User: How can a nanobody grip a site where aromatic side chains lie among acidic ones, so that covering a greasy patch risks stripping water from a charge? My target is a glycolipid-binding domain-containing protein from Phyllobacteriaceae, possibly just one domain of it.

Target sequence: MPEDVKIIRWREWDGPGLEHLVLQERAGEVSADSVAVCSGQTPFAVRYRIACDVGWHARRVVVDMIGSGRTLVLAADGDGRWTRDGLPMPELDGIFDPDLTITPFTNTLPIRRLQLSAGQSAEITTAFIDFPALTVVANPQRYTCLEEGRRYLYESRASDFRRELEIDRNGLVVDYPDFWRRG

Starting nanobody: QVQLQESGGGLVQAGGSLKLSCTASGLTSEINTMGWFRQIARKKREFVASILLENDRTNYLDSVKGRFIISRDDAKNTLYLQMNSLKPEDTAVYYCAASESYIIRGIVEVYPYWGQGTQVTVSS

Folding the sequences together gives this model.
């Protein structure tokens, strides 16, 4: 059987940035390999890789800031214990999902893991990774399924930030208003 | 070393207006976002408004949309918050903040640089 390989591209909503993601699902394991080109006053580019297990629990996040030598490796043992670059990060205990601010891909992770029915919500905490500083913090969030397989409400619980996400059949973002669109 | 200094706070009656200023020094080209946060007594800081320095795109707390306007004067390195139709629930210490983040989400933890705050009090 051929591998389930998907190539997904996103554009920044109002800028020249873009992303190219290669997503592979093999024997229940998930591998994402992506390059994101990010705009700003000092533009940067990132290669990231995310490995998830069969339940869409993230097990490894590798980030490479292209051209700078700056990197980040987050690893999870599957029981909610995390390391950053080999050192324990107990502030992330019990977290299953990374949230990388340079991409809409990581919104797919809780959508696929939680399998919410229409009208259902879940409160989660993510390992929130912000760029270009590579800060990692625990960030409380809520996902609400508005229309199964189509529309989800993302809410940050650390603020009142909220956006309705449109996704495709694989849980991959089509529209993240004001931030990214498929293209 | 980014340094931020707020001014323009004070006492104002409900329905009134106030304009806050934040003078910034030491801004590097790595700073991409500035914003306003507020702290109501006995509560966590909450997001009010943010602006991307690249293109002046803004984001607002829902309860202040249409009443508050964030803006900046790049030549003076000054960020503003025009607050109109003020309500008693807007009473808070208002903080200016800056971040390297490209995301205008109102997440306190991604802002490493803060001013000392300025008190705004809205009376009935």
């Amino acid at each position: 059987m051929p591998e389930d390989v998907k190539i997904i591209r996103w554009r920044e909503w109002d800028g020249p940035g873009l992303e190219h993601l290669v997503l592979q699902e093999r024997a229940g394991e998930v591998s994402a390999d992506s390059v994101a080109v990010c705009s700003g006053q000092t533009p940067f580019a990132v290669r990231y890789r995310i490995a998830c297990d069969v339940g869409w629990h993230a097990r490894r996040v590798v980030v490479d800031m292209i051209g700078s030598g700056r990197t980040l490796v987050l690893a999870a043992d599957g029981d909610g214990r995390w390391t950053r670059d080999g050192l324990p990060m107990p502030e992330l205990d019990g977290i299953f999902d990374p949230d990388l601010t340079i991409t809409p891909f990581t919104n797919t992770l809780p959508i696929r893991r939680l399998q919410l029915s229409a009208g259902q919500s879940a409160e989660i905490t993510t390992a929130f990774i912000d760029f270009p500083a590579l800060t990692v913090v625990a960030n409380p969030q809520r996902y609400t399924c508005l229309e199964e397989g189509r529309r989800y409400l993302y809410e940050s619980r650390a603020s009142d930030f909220r956006r309705e996400l449109e996704i495709d059949r694989n849980g991959l973002v089509v529209d993240y208003p004001d931030f990214w669109r498929r293209g | 070393q980014v340094q931020l200094q707020e001014s323009g706070g004070g006492l104002v009656q409900a329905g009134g207006s106030l304009k806050l200023s934040c003078t910034a020094s030491g801004l590097t080209s790595e700073i991409n976002t500035m914003g306003w946060f507020r702290q109501i007594a006995r509560k966590k800081r909450e997001f009010v408004a943010s602006i991307l320095l690249e293109n002046d795109r803004t984001n607002y707390l829902d309860s202040v949309k249409g009443r508050f306007i964030i803006s900046r004067d790049d030549a003076k390195n000054t960020l503003y918050l025009q607050m109109n139709s003020l309500k008693p629930e807007d009473t808070a210490v208002y903080y200016c903040a800056a971040s390297e983040s490209y995301i205008i989400r109102g997440i306190v933890e991604v802002y490493p640089y803060w001013g000392q705050g300025t008190q705004v009090t809205v009376s009935s």

Model: It needs to match polar groups and nonpolar surface together. All structures and outcomes here are computed, not measured in an assay. Numbering runs sequentially along each chain, with no antibody scheme.

Initially, the binder's CDR1 and CDR2 loops meet target Gly40 through Thr42, while CDR3 reaches target Phe128, Phe161, Phe179 and nearby aspartates. Each trial edits the working design, meaning the best so far.

User: What happens with leucine 53 to arginine plus glycine 106 to arginine?

Model: Predicted affinity falls sharply. Beforehand, binder Leu53 rests against target Gln41, and binder Gly106 grazes target Ala158 and Ser159. The variant cannot be placed reliably, and neither arginine can be blamed individually.

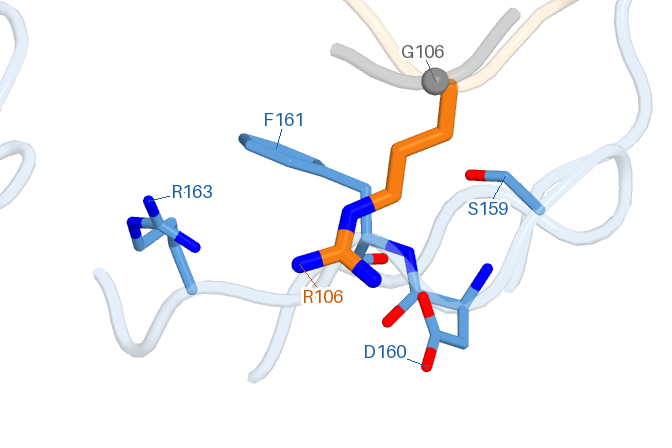
Glycine 106 to arginine, overlaid on the earlier pose, with the old residue gray, the new orange, and target Ser159, Asp160, Phe161 and Arg163 blue. Here and below, any dashes link polar atoms that lie close in one sampled model; only those that persist from model to model count as bonds in the text.

User: And arginine 105 to tyrosine?

Model: The calculation disfavors it. Binder Arg105 forms a salt bridge with target Asp99, hydrogen-bonds to target Tyr154 and Tyr176, and lies against target Phe161. Losing the charge pair may be the cost in this design, though the tyrosine's contacts are uncertain.

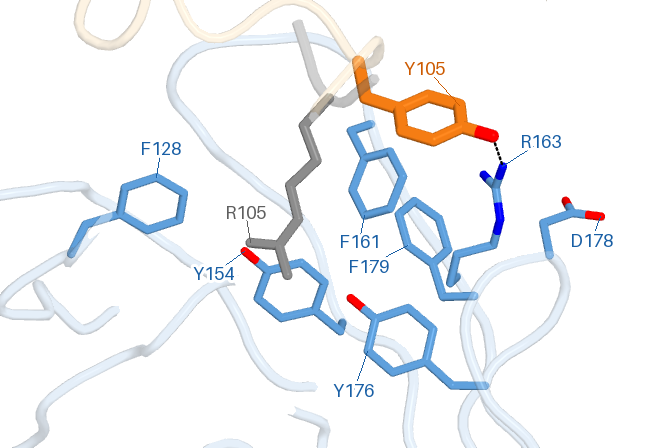
Arginine 105 to tyrosine, near target Phe128, Tyr154, Phe161 and Tyr176.

User: What about glycine 106 to lysine?

Model: That gives a poorer predicted binder, with no dependable binding geometry. A long, positive side chain may fit badly where glycine only skims the target loop.

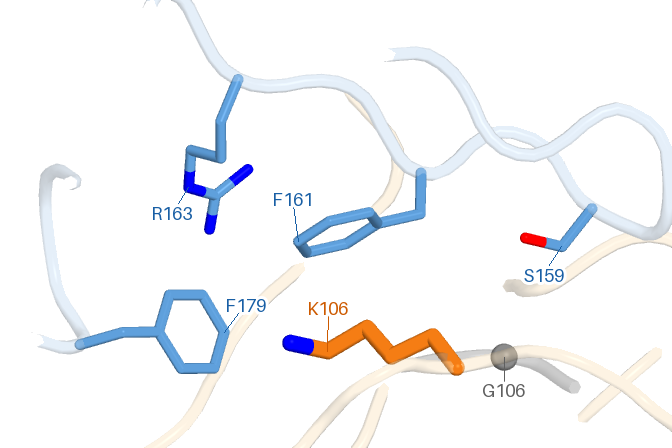
Glycine 106 to lysine, beside target Ser159, Phe161 and Arg163.

User: Serine 29 to aspartate with isoleucine 103 to methionine?

Model: The pair is predicted to be neutral and is not kept. Binder Asp29 retains the backbone hydrogen bond to target Thr42 but loses serine's side-chain bond. Binder Met103 still touches target Thr101 and Phe179, but no longer Trp180. A new backbone hydrogen bond from binder Gly106 to target Ser159 may offset these losses.

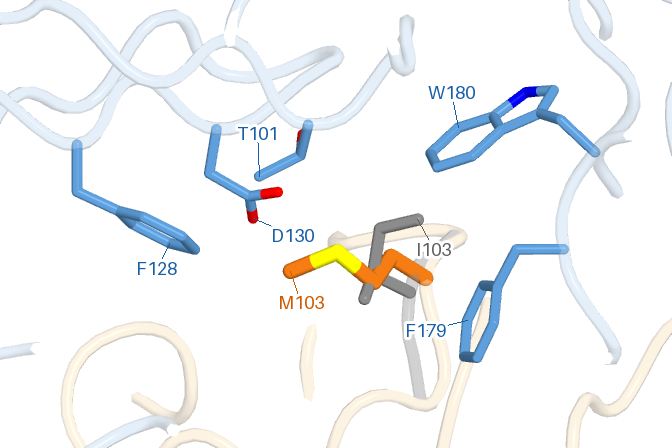
Isoleucine 103 to methionine, with target Thr101, Phe179 and Trp180.

User: How does serine 29 to tyrosine fare?

Model: Predicted affinity falls. Serine's small hydroxyl hydrogen-bonds to target Thr42, and one at the far end of a ring probably cannot do the same. The new arrangement is unresolved.

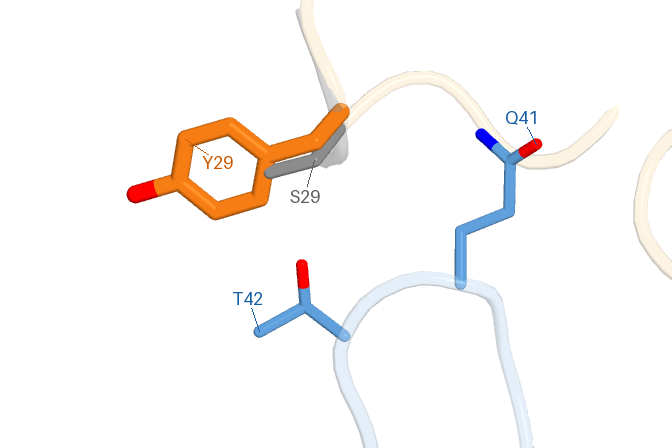
Serine 29 to tyrosine, beside target Gln41 and Thr42.

User: Valine 110 to glycine?

Model: This is predicted to be strongly deleterious. Binder Val110 sits against target Phe128 and Asp130. Glycine removes that side chain and may loosen CDR3, which could explain why no convincing complex emerges.

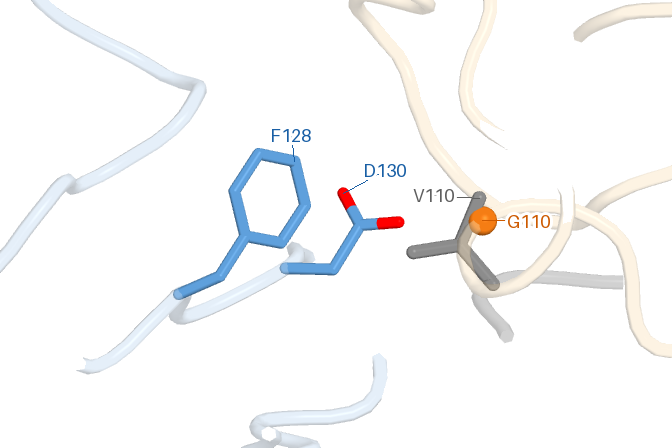
Valine 110 to glycine, with target Phe128 and Asp130.

User: What does glycine 106 to proline do?

Model: Predicted affinity is about unchanged, so glycine stays. Proline nestles against target Ser159 and Phe161, and binder Tyr102 gains a backbone-to-backbone hydrogen bond with target Phe131. However, binder Arg105 loses contact with target Phe161 and Tyr176, so the changes plausibly cancel.

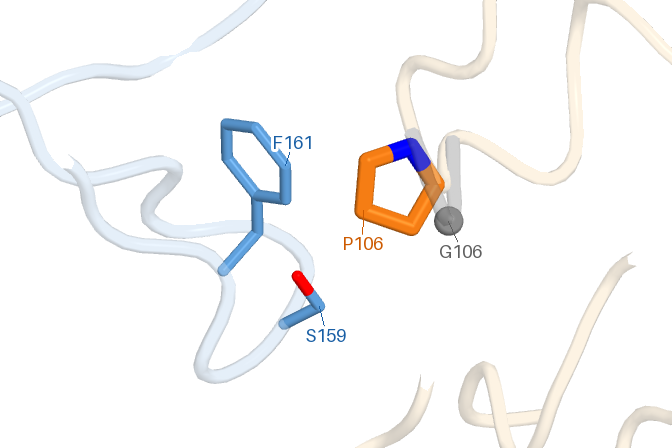
Glycine 106 to proline, beside target Ser159 and Phe161.

User: Serine 101 to histidine together with tyrosine 102 to methionine?

Model: The calculation strongly disfavors them. Binder Ser101 hydrogen-bonds to target Asp130, while binder Tyr102 leans on target Cys38 and Phe44. With the variant's placement uncertain, disruption of either or both could be responsible.

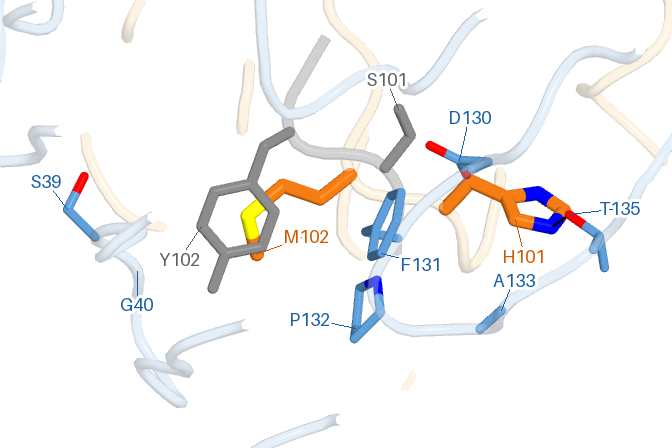
Serine 101 to histidine and tyrosine 102 to methionine, near target Ser39, Asp130, Phe131 and Pro132.

User: And asparagine 32 to tyrosine?

Model: The result is a poorer predicted binder. The amide of binder Asn32 hydrogen-bonds to the backbone of target Gln41. A bulky ring probably cannot reproduce that geometry, although no reliable structure shows what it does instead.

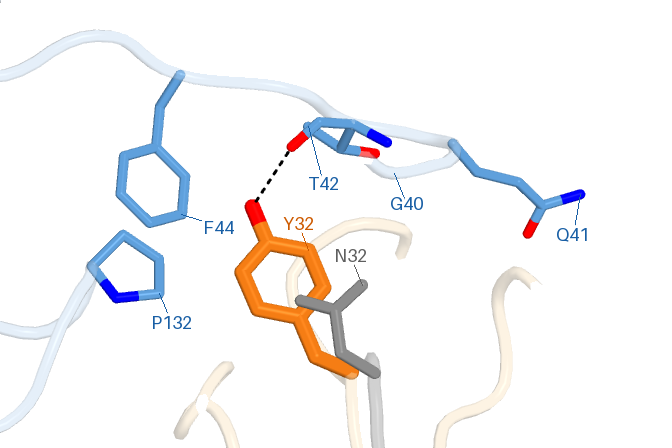
Asparagine 32 to tyrosine, with target Gly40, Gln41, Thr42 and Phe44.

User: What about arginine 105 to lysine?

Model: It is predicted to be deleterious, and the binding mode becomes unclear. Positive charge alone seems insufficient: lysine lacks the flat, branched group with which arginine can engage target Asp99, Tyr154 and Tyr176 while lying against a ring.

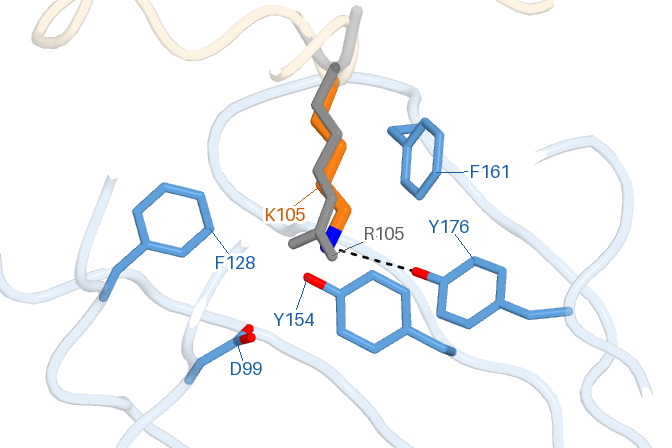
Arginine 105 to lysine, among target Asp99, Tyr154, Phe161 and Tyr176.

User: Glutamate 54 to tyrosine?

Model: Predicted affinity rises, and this becomes the working design. Binder Glu54 touches target Gly40 and hydrogen-bonds to its backbone, whereas tyrosine lies across target Ser39 and Gly40. Binder Tyr102 gains a hydrogen bond to target Glu12, though binder Ile31, Arg57 and Glu109 give up contacts. Covering the loop may help, as may removing negative charge near an acidic surface.

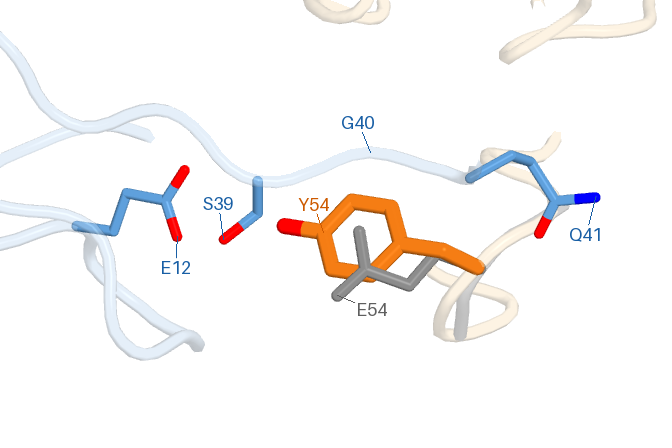
Glutamate 54 to tyrosine, with target Glu12, Ser39, Gly40 and Gln41.

User: How does isoleucine 103 to glutamine fare?

Model: The calculation favors it, and it is carried forward. Isoleucine contacts target Thr101, Phe179 and Trp180. Glutamine keeps the threonine contact and adds a hydrogen bond to its backbone, which may be worth more than the lost aromatic contacts. Binder Glu100 and Glu109 also settle against target Pro132 and Val137, respectively, while binder Arg105 loses its bond to target Tyr176.

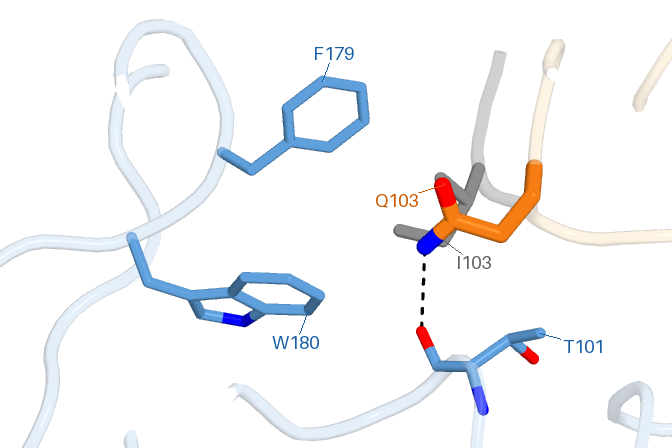
Isoleucine 103 to glutamine, beside target Thr101, Phe179 and Trp180.

User: Serine 101 to proline?

Model: Predicted affinity drops steeply, leaving no trustworthy model of the complex. Proline has neither a hydroxyl nor a backbone NH to offer target Asp130, and it may also distort the loop.

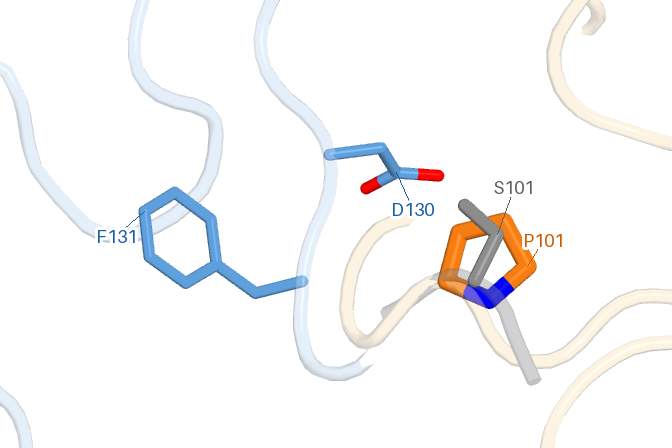
Serine 101 to proline, with target Asp130 and Phe131.

User: Serine 101 to tyrosine plus isoleucine 107 to arginine?

Model: This is a far poorer predicted binder. The edits replace the small partner of target Asp130 and a nonpolar neighbor of target Phe128. Crowding or misplaced charge could matter, but the new contacts are unknown and the effects cannot be separated.

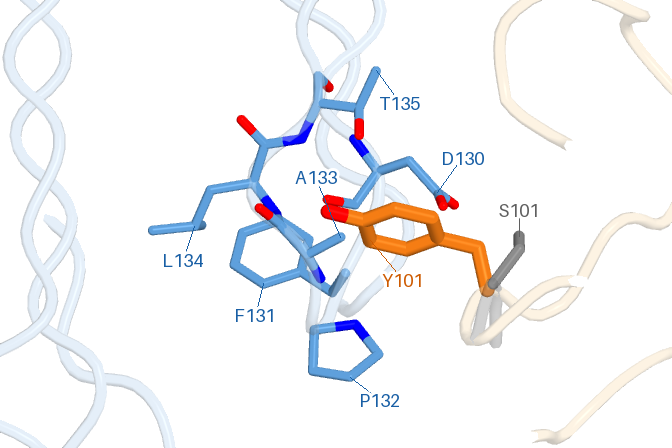
Serine 101 to tyrosine, overlaid on the earlier pose, near target Asp130, Phe131, Pro132 and Ala133.

User: What happens with arginine 105 to tyrosine plus valine 108 to alanine?

Model: The pair is predicted to be strongly beneficial, and both edits join the working design. Binder Tyr105 gives up arginine's bonds to target Asp99, Tyr154 and Ser159, keeps contact with target Phe128 and Phe161, and adds target Thr101 and Phe179. Binder Tyr102 now reaches target Ile102 and Phe131 but loses its bond to target Glu12. Binder Glu100 shifts from target Pro132 to Ala133, and binder Ser29 loses its backbone bond.

Neither valine nor alanine at binder position 108 touches the target consistently. Still, tyrosine alone is disfavored in the starting design, so its fit among the aromatic rings may depend on binder Ala108, Gln103 or Tyr54. No trial distinguishes these possibilities.

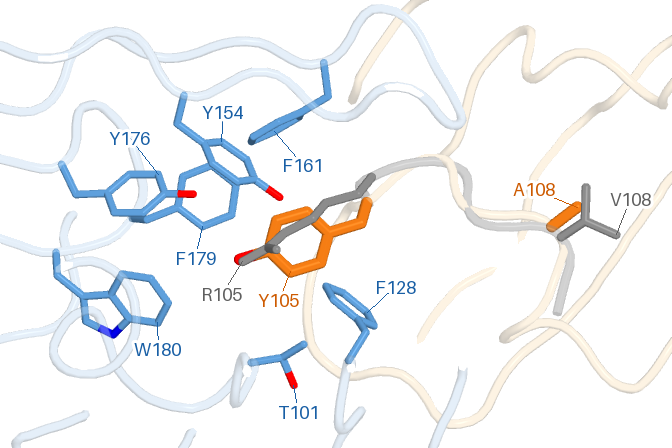
Arginine 105 to tyrosine and valine 108 to alanine, with target Thr101, Phe128, Phe161 and Phe179.

User: Asparagine 32 to arginine with serine 99 to phenylalanine?

Model: The calculation heavily disfavors the pair, so neither is kept. Binder Asn32 bonds to the backbone of target Gln41, and binder Ser99 just brushes target Asp130. Either larger replacement might crowd the interface, but the modelled complex is too uncertain to tell.

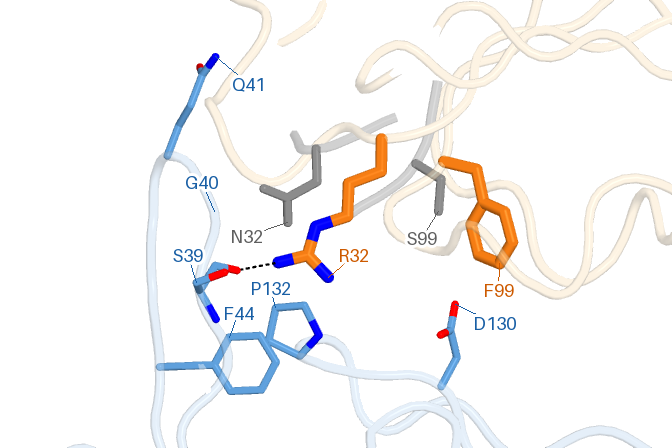
Asparagine 32 to arginine and serine 99 to phenylalanine, near target Gln41, Phe44, Asp130 and Pro132.

User: Which design comes out best overall?

Model: It combines glutamate 54 to tyrosine, isoleucine 103 to glutamine, arginine 105 to tyrosine and valine 108 to alanine. It is a far better predicted binder than the start, with a confidently modelled interface.

Final sequence: QVQLQESGGGLVQAGGSLKLSCTASGLTSEINTMGWFRQIARKKREFVASILLYNDRTNYLDSVKGRFIISRDDAKNTLYLQMNSLKPEDTAVYYCAASESYQIYGIAEVYPYWGQGTQVTVSS

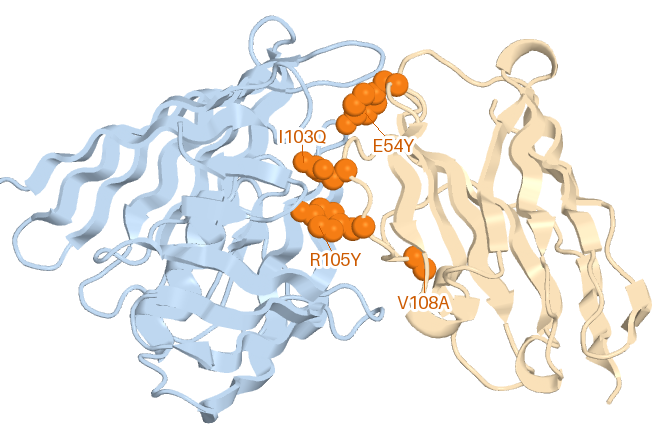
The whole final complex, with the target pale blue, the binder pale orange, and side chains that differ from the start as orange spheres.

User: So what does this target want from a binder?

Model: The predictions favor a CDR3 that covers the target's aromatic surfaces. Binder Tyr102 lies against target Phe44 and Phe131, binder Tyr105 among target Phe128, Phe161 and Phe179, and binder Ile107 and Val110 against target Phe128. Tyrosine at 105 is favored only alongside the other retained edits. Glutamine suits binder position 103, although in the final model it rests on target Thr101 and Phe179, and binder Tyr102 makes the bond to that threonine's backbone.

Around this core, the predictions favor binder Tyr54 over target Ser39 through Gln41, and small hydrogen-bonding residues, binder Ser29, Asn32 and Ser101, facing target Thr42, Gln41 and Asp130, respectively. They argue against bulky rings at those small polar positions and, in the binder's CDR3, against proline at 101, lysine at 105, long positive side chains at 106 and glycine at 110.